Q: The target is the response regulator protein VraR from an unclassified Syntrophorhabdus, possibly just one domain: MAQTKLSFDTSLNLFKAVFESAPDIAVNILDKDYTVLWSNKVMAAAVEKPLSEMIGKPCYKVWRRREAPCPVCLLKIVSDTKEPCIMERWLDLPNKERRYAEVKAYPIFDEDGSVKHIFEIIIQITDKKRDEKKRKKYIESLEETLRELNKTENIDHVKPVAEGRDIALTLREQEVLRLITRGFSNREIADILCISPDTVKTHVRNIFFKLAVKDRTQAAVWAASHNLR

The starting design is an 88-residue minibinder: QFSFSDFKKKKSSKDFLEAFFEFVKEFAKKTGQEKEFDKIYKEYKKTGDDEAFLKALLGSDLVKDLLKDPGNADFLIHFFIFFFRLNQ

A model of the two together, with the target as the first chain:
Amino acid sequence: MAQTKLSFDTSLNLFKAVFESAPDIAVNILDKDYTVLWSNKVMAAAVEKPLSEMIGKPCYKVWRRREAPCPVCLLKIVSDTKEPCIMERWLDLPNKERRYAEVKAYPIFDEDGSVKHIFEIIIQITDKKRDEKKRKKYIESLEETLRELNKTENIDHVKPVAEGRDIALTLREQEVLRLITRGFSNREIADILCISPDTVKTHVRNIFFKLAVKDRTQAAVWAASHNLR
Amino acid sequence: QFSFSDFKKKKSSKDFLEAFFEFVKEFAKKTGQEKEFDKIYKEYKKTGDDEAFLKALLGSDLVKDLLKDPGNADFLIHFFIFFFRLNQ
Repeated sequence: MAQTKLSFDTSLNLFKAVFESAPDIAVNILDKDYTVLWSNKVMAAAVEKPLSEMIGKPCYKVWRRREAPCPVCLLKIVSDTKEPCIMERWLDLPNKERRYAEVKAYPIFDEDGSVKHIFEIIIQITDKKRDEKKRKKYIESLEETLRELNKTENIDHVKPVAEGRDIALTLREQEVLRLITRGFSNREIADILCISPDTVKTHVRNIFFKLAVKDRTQAAVWAASHNLR
Repeated sequence: QFSFSDFKKKKSSKDFLEAFFEFVKEFAKKTGQEKEFDKIYKEYKKTGDDEAFLKALLGSDLVKDLLKDPGNADFLIHFFIFFFRLNQ
């Protein structure tokens, strides 16, 4: 039985060559003692240091300007557990810039089963995190509005006034309205429904016209107060 | 789409490499780059050299384009992690 066999050094060099210029992905190779063995161009640009100034030095000194490892350290977790570790965290960059990132760390073992290297992959997800926060705040605001409506008026006493009127939403418009009440953006709705963002905008405009509401919040409150979930 | 769990099901380096080759082939189909894949594959058919084929694919513009999508990049990272483990 023939097997493909590459030396560790050849495989490592292939990894470095592939990921050296990978866009938007920071890649690091470290040892169990926090020493930077290699970093790609994206990482070097992000920390504003060339590889020559990082290699052979502890990551907490060159990246974090610390004299000791970080209190919650993916490298220590991976070294202790010998399992991959994935977490999301804020990263402080030069110029006081902060980015939210998914950080994945993977152990590579020596022949005796000890951790030889740790491969760390960092992908910025700041925009995704910001969108989730905005949606959470929107939902909280909507819930507060509904709570105030229930407090001052019995919603059950709101008479239906839709009979004989053009308040009939299409099935697609109902789907879009339900997603609006759940705090999704037009782009997110477009992805969920597999349609263009411009098509979603048209549905939203038609919903506003049919409901006689002026904005997205009013449409969401209308839907919630009429049990359209 | 290929995932880390798909790689765990492979029992040999050959099966693992074939899964990777198919992943790149499917990407080439989706992006209209079949000619570039076929050029590298024709040389592989002549030699039967899995290592040479792997190196040619990994160094190609096809894989560079593949890496522009973080999901594809994640797949390729897992390829290397499993490849290192299988060859120890």

How does it sit?

A: Binder helix 6 lays I77, F80, I81 and F84 across a hydrophobic face that includes target F15, F19, Y106 and F119, while binder D74 forms a salt bridge with target K104. Helices 4 and 5 cover target L6, L14 and V18. All structures and binding effects here are predictions, not experimental findings.

Q: How does D50E change binding?

A: It leaves predicted binding about as is. Either acid in helix 4 hydrogen-bonds to target T4, so the extra length seems to add little. The starting design remains the incumbent.

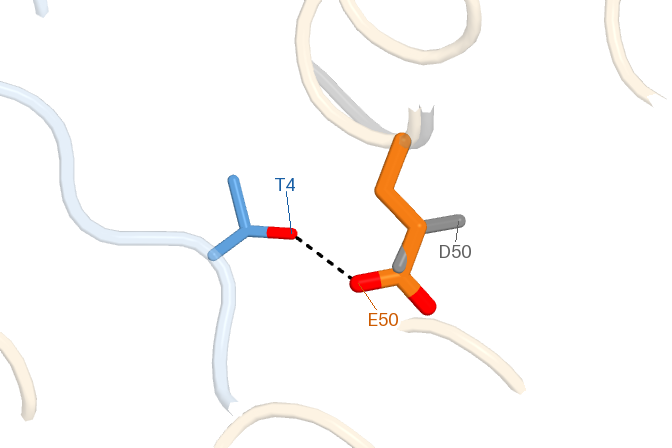
D50E beside target T4, with the old side chain gray, the new one orange and target residues blue. Here and below, any dashes link polar atoms that lie close in one sampled model; the description keeps to bonds found in a majority of the models.

Q: Do K10A and I77F strengthen or weaken the complex?

A: They strengthen the modelled complex, and both carry forward. Binder I77 reaches target F19 and I121; the larger ring adds target F15, Y106, F119 and E120. Loop position 10 makes no lasting contact either way, so filling this aromatic patch is the likelier cause, though neither swap is isolated.

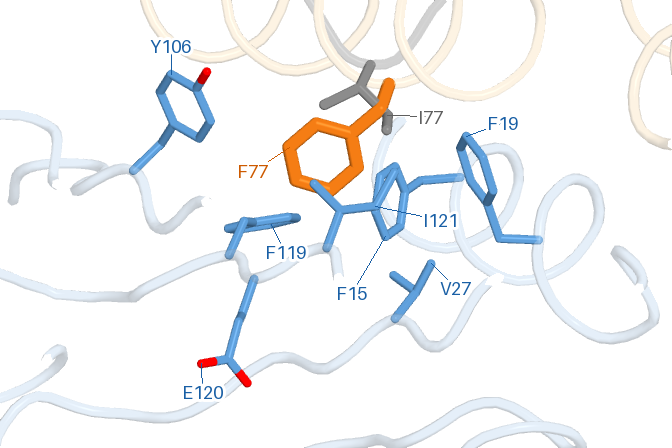
I77F among target F15, F19, V27, Y106, F119, E120 and I121.

Q: What's the verdict on L54V, F80Y and F84L?

A: Unfavorable: weaker predicted binding, so the incumbent stays. Binder Y80 gains hydrogen bonds to target S11 and L12 but leaves target L14 and V18. Binder L84 keeps only target F8 and I108, and V54 in helix 4 just grazes target L14. The lost nonpolar contact may outweigh the new bonds.

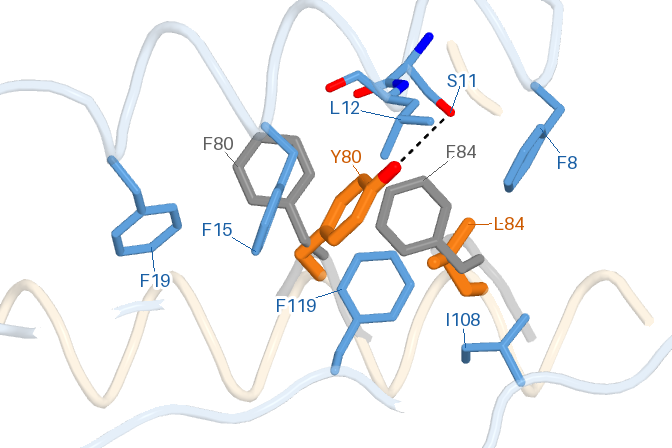
F80Y and F84L with target F8, S11, L12, F15, I108 and F119.

Q: Is the variant with P70T and L76I the better binder?

A: Yes, predicted better, and it becomes the incumbent. In helix 6, T70 keeps target I25 and adds target I123, while I76 retains target F19 but releases V18. Threonine's methyl group may suit those isoleucines, though either swap could be responsible.

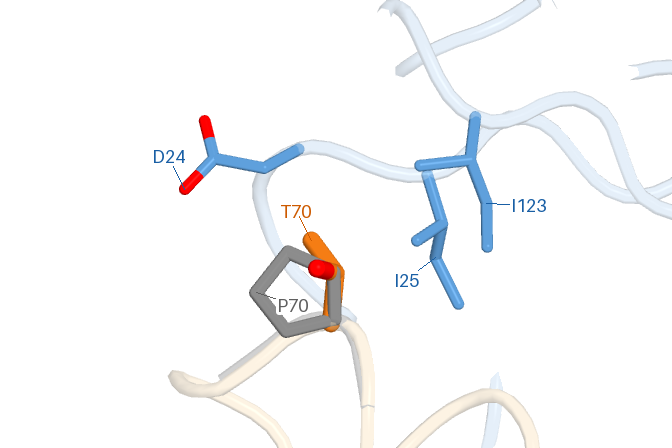
P70T near target D24, I25 and I123.

Q: L54I with H78D: tighter, looser or the same?

A: Looser in the prediction, so neither is kept. Binder D78 in helix 6 preserves the hydrogen bond to target Y106 and gains a salt bridge to target K104, but loses histidine's ring contact with that tyrosine. Binder D74 also sits near target E102, possibly adding repulsion. Position 54 remains marginal.

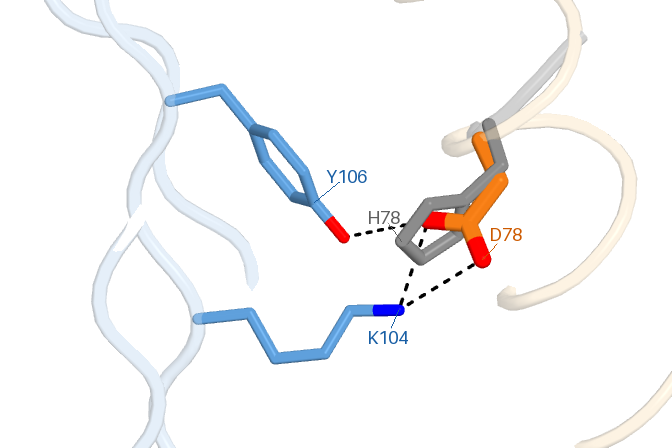
H78D beside target K104 and Y106.

Q: Is complex formation favored or disfavored by L17I?

A: Neither, as computed. Isoleucine in helix 2 meets target T4, where the incumbent's leucine has no stable contact, but this apparently counts for little. Leucine stays.

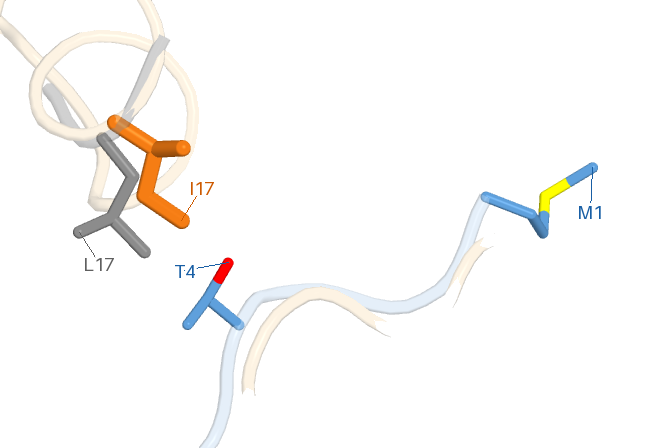
L17I near target M1 and T4.

Q: What do D50E and E51N do to binding?

A: They leave expected binding much the same, and neither is adopted. Binder position 50 still rests against target T4, while N51 keeps target L6 and adds T4. Trading polar side chains beside this target loop seems to matter little.

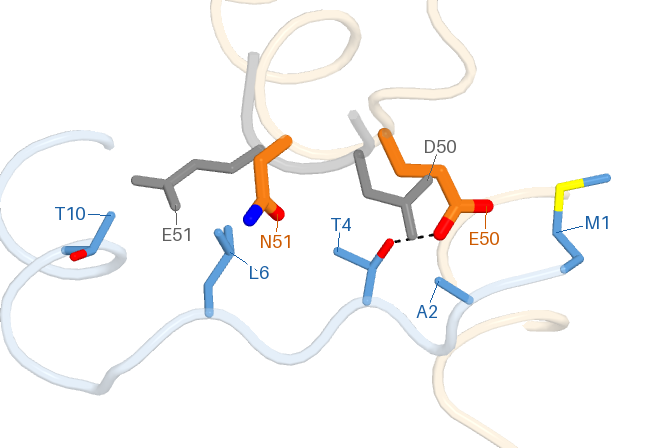
E51N and D50E with target M1, A2, T4, L6 and T10.

Q: Is the complex stronger or weaker with D74E and I76A?

A: Weaker, as modelled, so the incumbent holds. Binder E74 keeps the salt bridge to target K104 but approaches the like charge of target E102. Binder A76 hardly reaches target F19. Repulsion, lost hydrophobic cover or both could explain it.

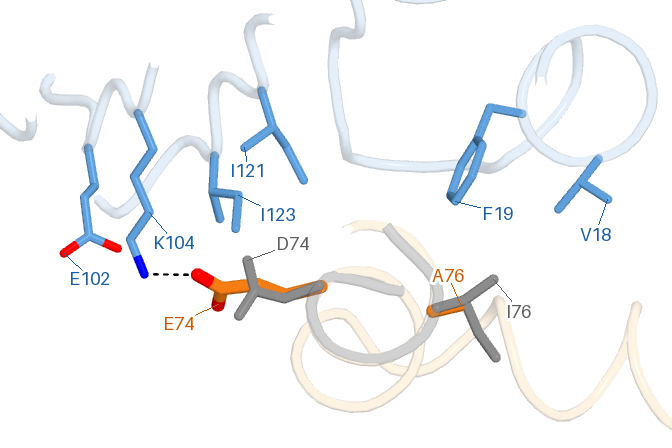
D74E and I76A with target V18, F19, E102, K104, I121 and I123.

Q: What's the binding verdict on E51D, F80Y and F83Y?

A: Unfavorable: predicted binding falls, and all are dropped. Binder D51 still meets target L6. Y83 in helix 6 hydrogen-bonds to that residue's backbone but loses target S11, and binder Y80 loses target L14. Both variants with F80Y fare worse, hinting that a hydroxyl suits this nonpolar patch poorly.

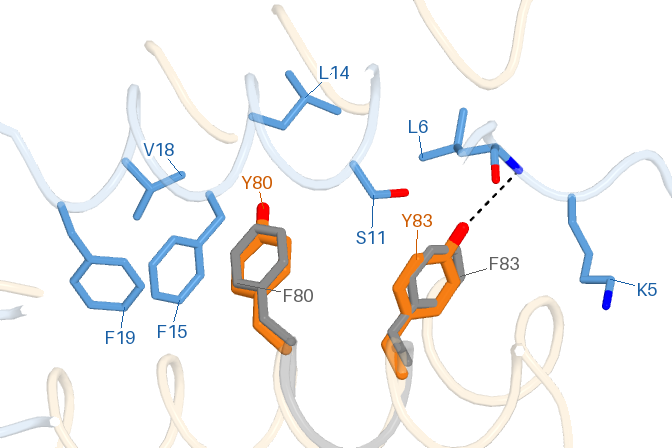
F80Y and F83Y with target L6, S11, L14, F15, V18 and F19.

Q: Does I81N make a better binder?

A: No, predicted far worse, so isoleucine stays. Binder I81 lies against target Y106 and F119, whereas asparagine keeps only the tyrosine. Binder F77 also loses target V27, and binder F83 loses target S11. A polar amide probably sits badly in the hydrophobic center.

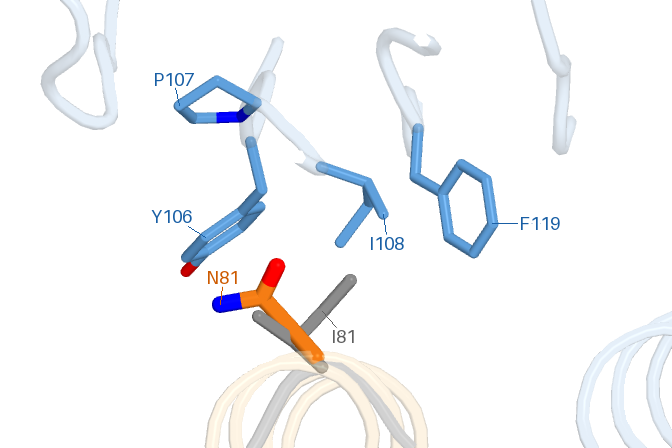
I81N among target Y106, P107, I108 and F119.

Q: Is binding tighter, looser or the same with E51I?

A: Tighter, by prediction, giving a new incumbent. Glutamate touches only target L6; isoleucine spans target Q3, T4 and L6. Asparagine also reaches target T4 without benefit in its variant, so nonpolar character may be what helps.

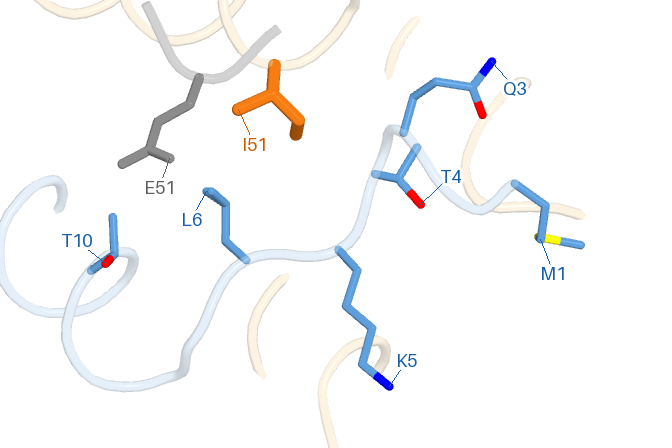
E51I beside target Q3, T4, K5 and L6.

Q: Do F16L, D50E and F83Y favor or disfavor the complex?

A: They favor it in the model, and all carry forward. Binder Y83 adds a hydrogen bond to the backbone of target L6, this time keeping target S11. Neither L16 in helix 2 nor binder E50 holds a persistent target contact. The new bond is a plausible cause, but no variant isolates it.

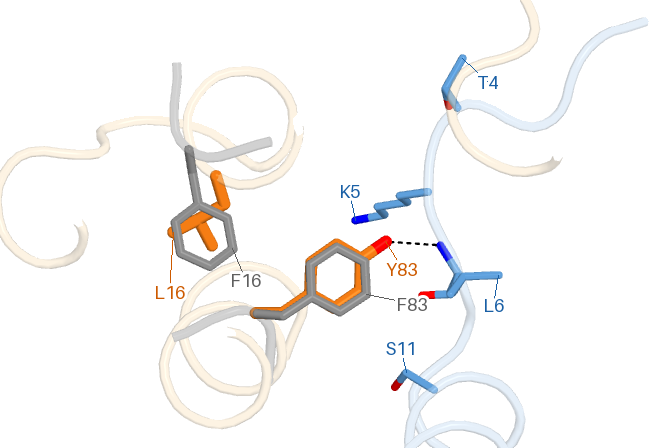
F83Y and F16L with target T4, K5, L6 and S11.

Q: How do L58M, K68H and Q88D affect binding?

A: Computed binding hardly moves, and the incumbent stands. M58 in helix 4 covers target L14 and V18 as leucine does, and H68 in helix 5 settles against target P23. Binder loop residue 88 leaves target F109 to brush target T4 and K5. Gains, including new backbone hydrogen bonds to target K5, may offset losses.

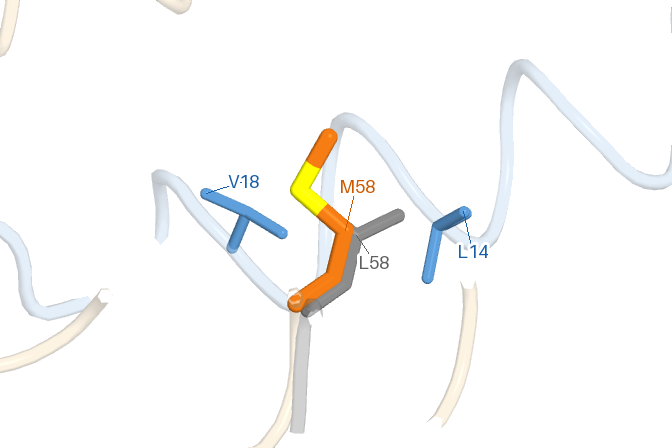
L58M beside target L14 and V18.

Q: Does D74E alone strengthen or weaken the complex?

A: It is predicted to do neither, so aspartate stays. Glutamate keeps the bridge to target K104 and adds target I121 and I123, perhaps balancing its nearness to target E102. This points toward I76A in the earlier pair's decline, although the incumbent has since changed.

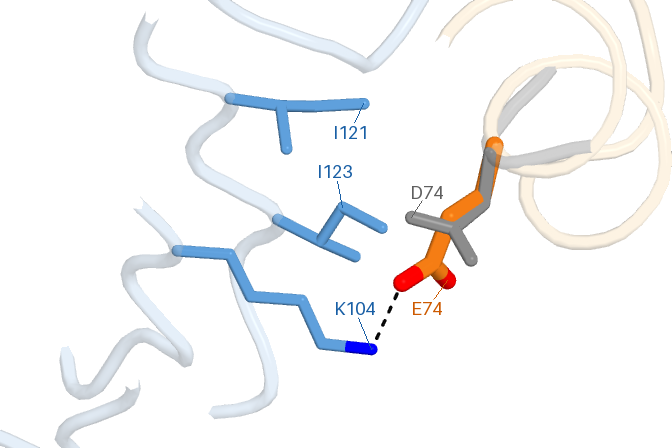
D74E near target K104, I121 and I123.

Q: What's the verdict on F77V with F84R?

A: Strongly unfavorable: much weaker predicted binding, and neither is kept. Binder V77 loses target V27, F119, E120 and I121. Binder R84 hydrogen-bonds to the backbone of target F109, but of the ring's former partners retains only target F8. Binder H78 also loses its hydrogen bond to target Y106. Together the swaps probably hollow out the hydrophobic interface.

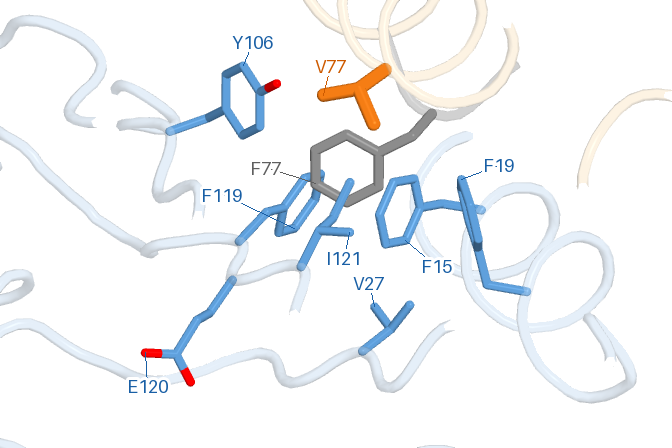
F77V among target F15, F19, V27, Y106, F119, E120 and I121.

Q: Which design is best overall?

A: The one carrying K10A, F16L, D50E, E51I, P70T, L76I, I77F and F83Y. It is predicted to bind far better than the start, with a confidently modelled interface: QFSFSDFKKAKSSKDLLEAFFEFVKEFAKKTGQEKEFDKIYKEYKKTGDEIAFLKALLGSDLVKDLLKDTGNADFIFHFFIFYFRLNQ

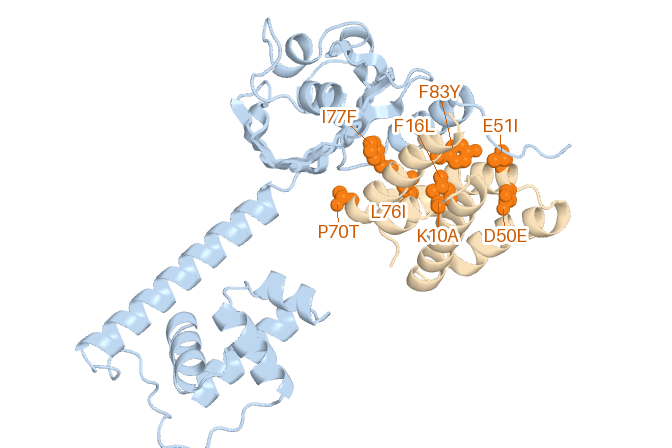
The final complex, with the target pale blue, the binder pale orange and side chains differing from the start as orange spheres.

Q: What does this target want from a binder?

A: The predictions favor a bulky hydrophobic face on helix 6: phenylalanines at binder positions 77, 80 and 84 and isoleucine at 81, covering target F15, F19, Y106 and F119. They also favor isoleucine at 51 against the target's N-terminal loop. Around that core, the best design has T70 by target I25 and I123, I76 on target F19, D74 paired with target K104, H78 on target Y106, and Y83 bonded to the backbone of target L6.

The clearest thing to avoid is polar asparagine at 81. On evidence from combined swaps, the predictions also disfavor shrinking 76 or 77, replacing the rings at 78 or 84, and adding a hydroxyl at 80.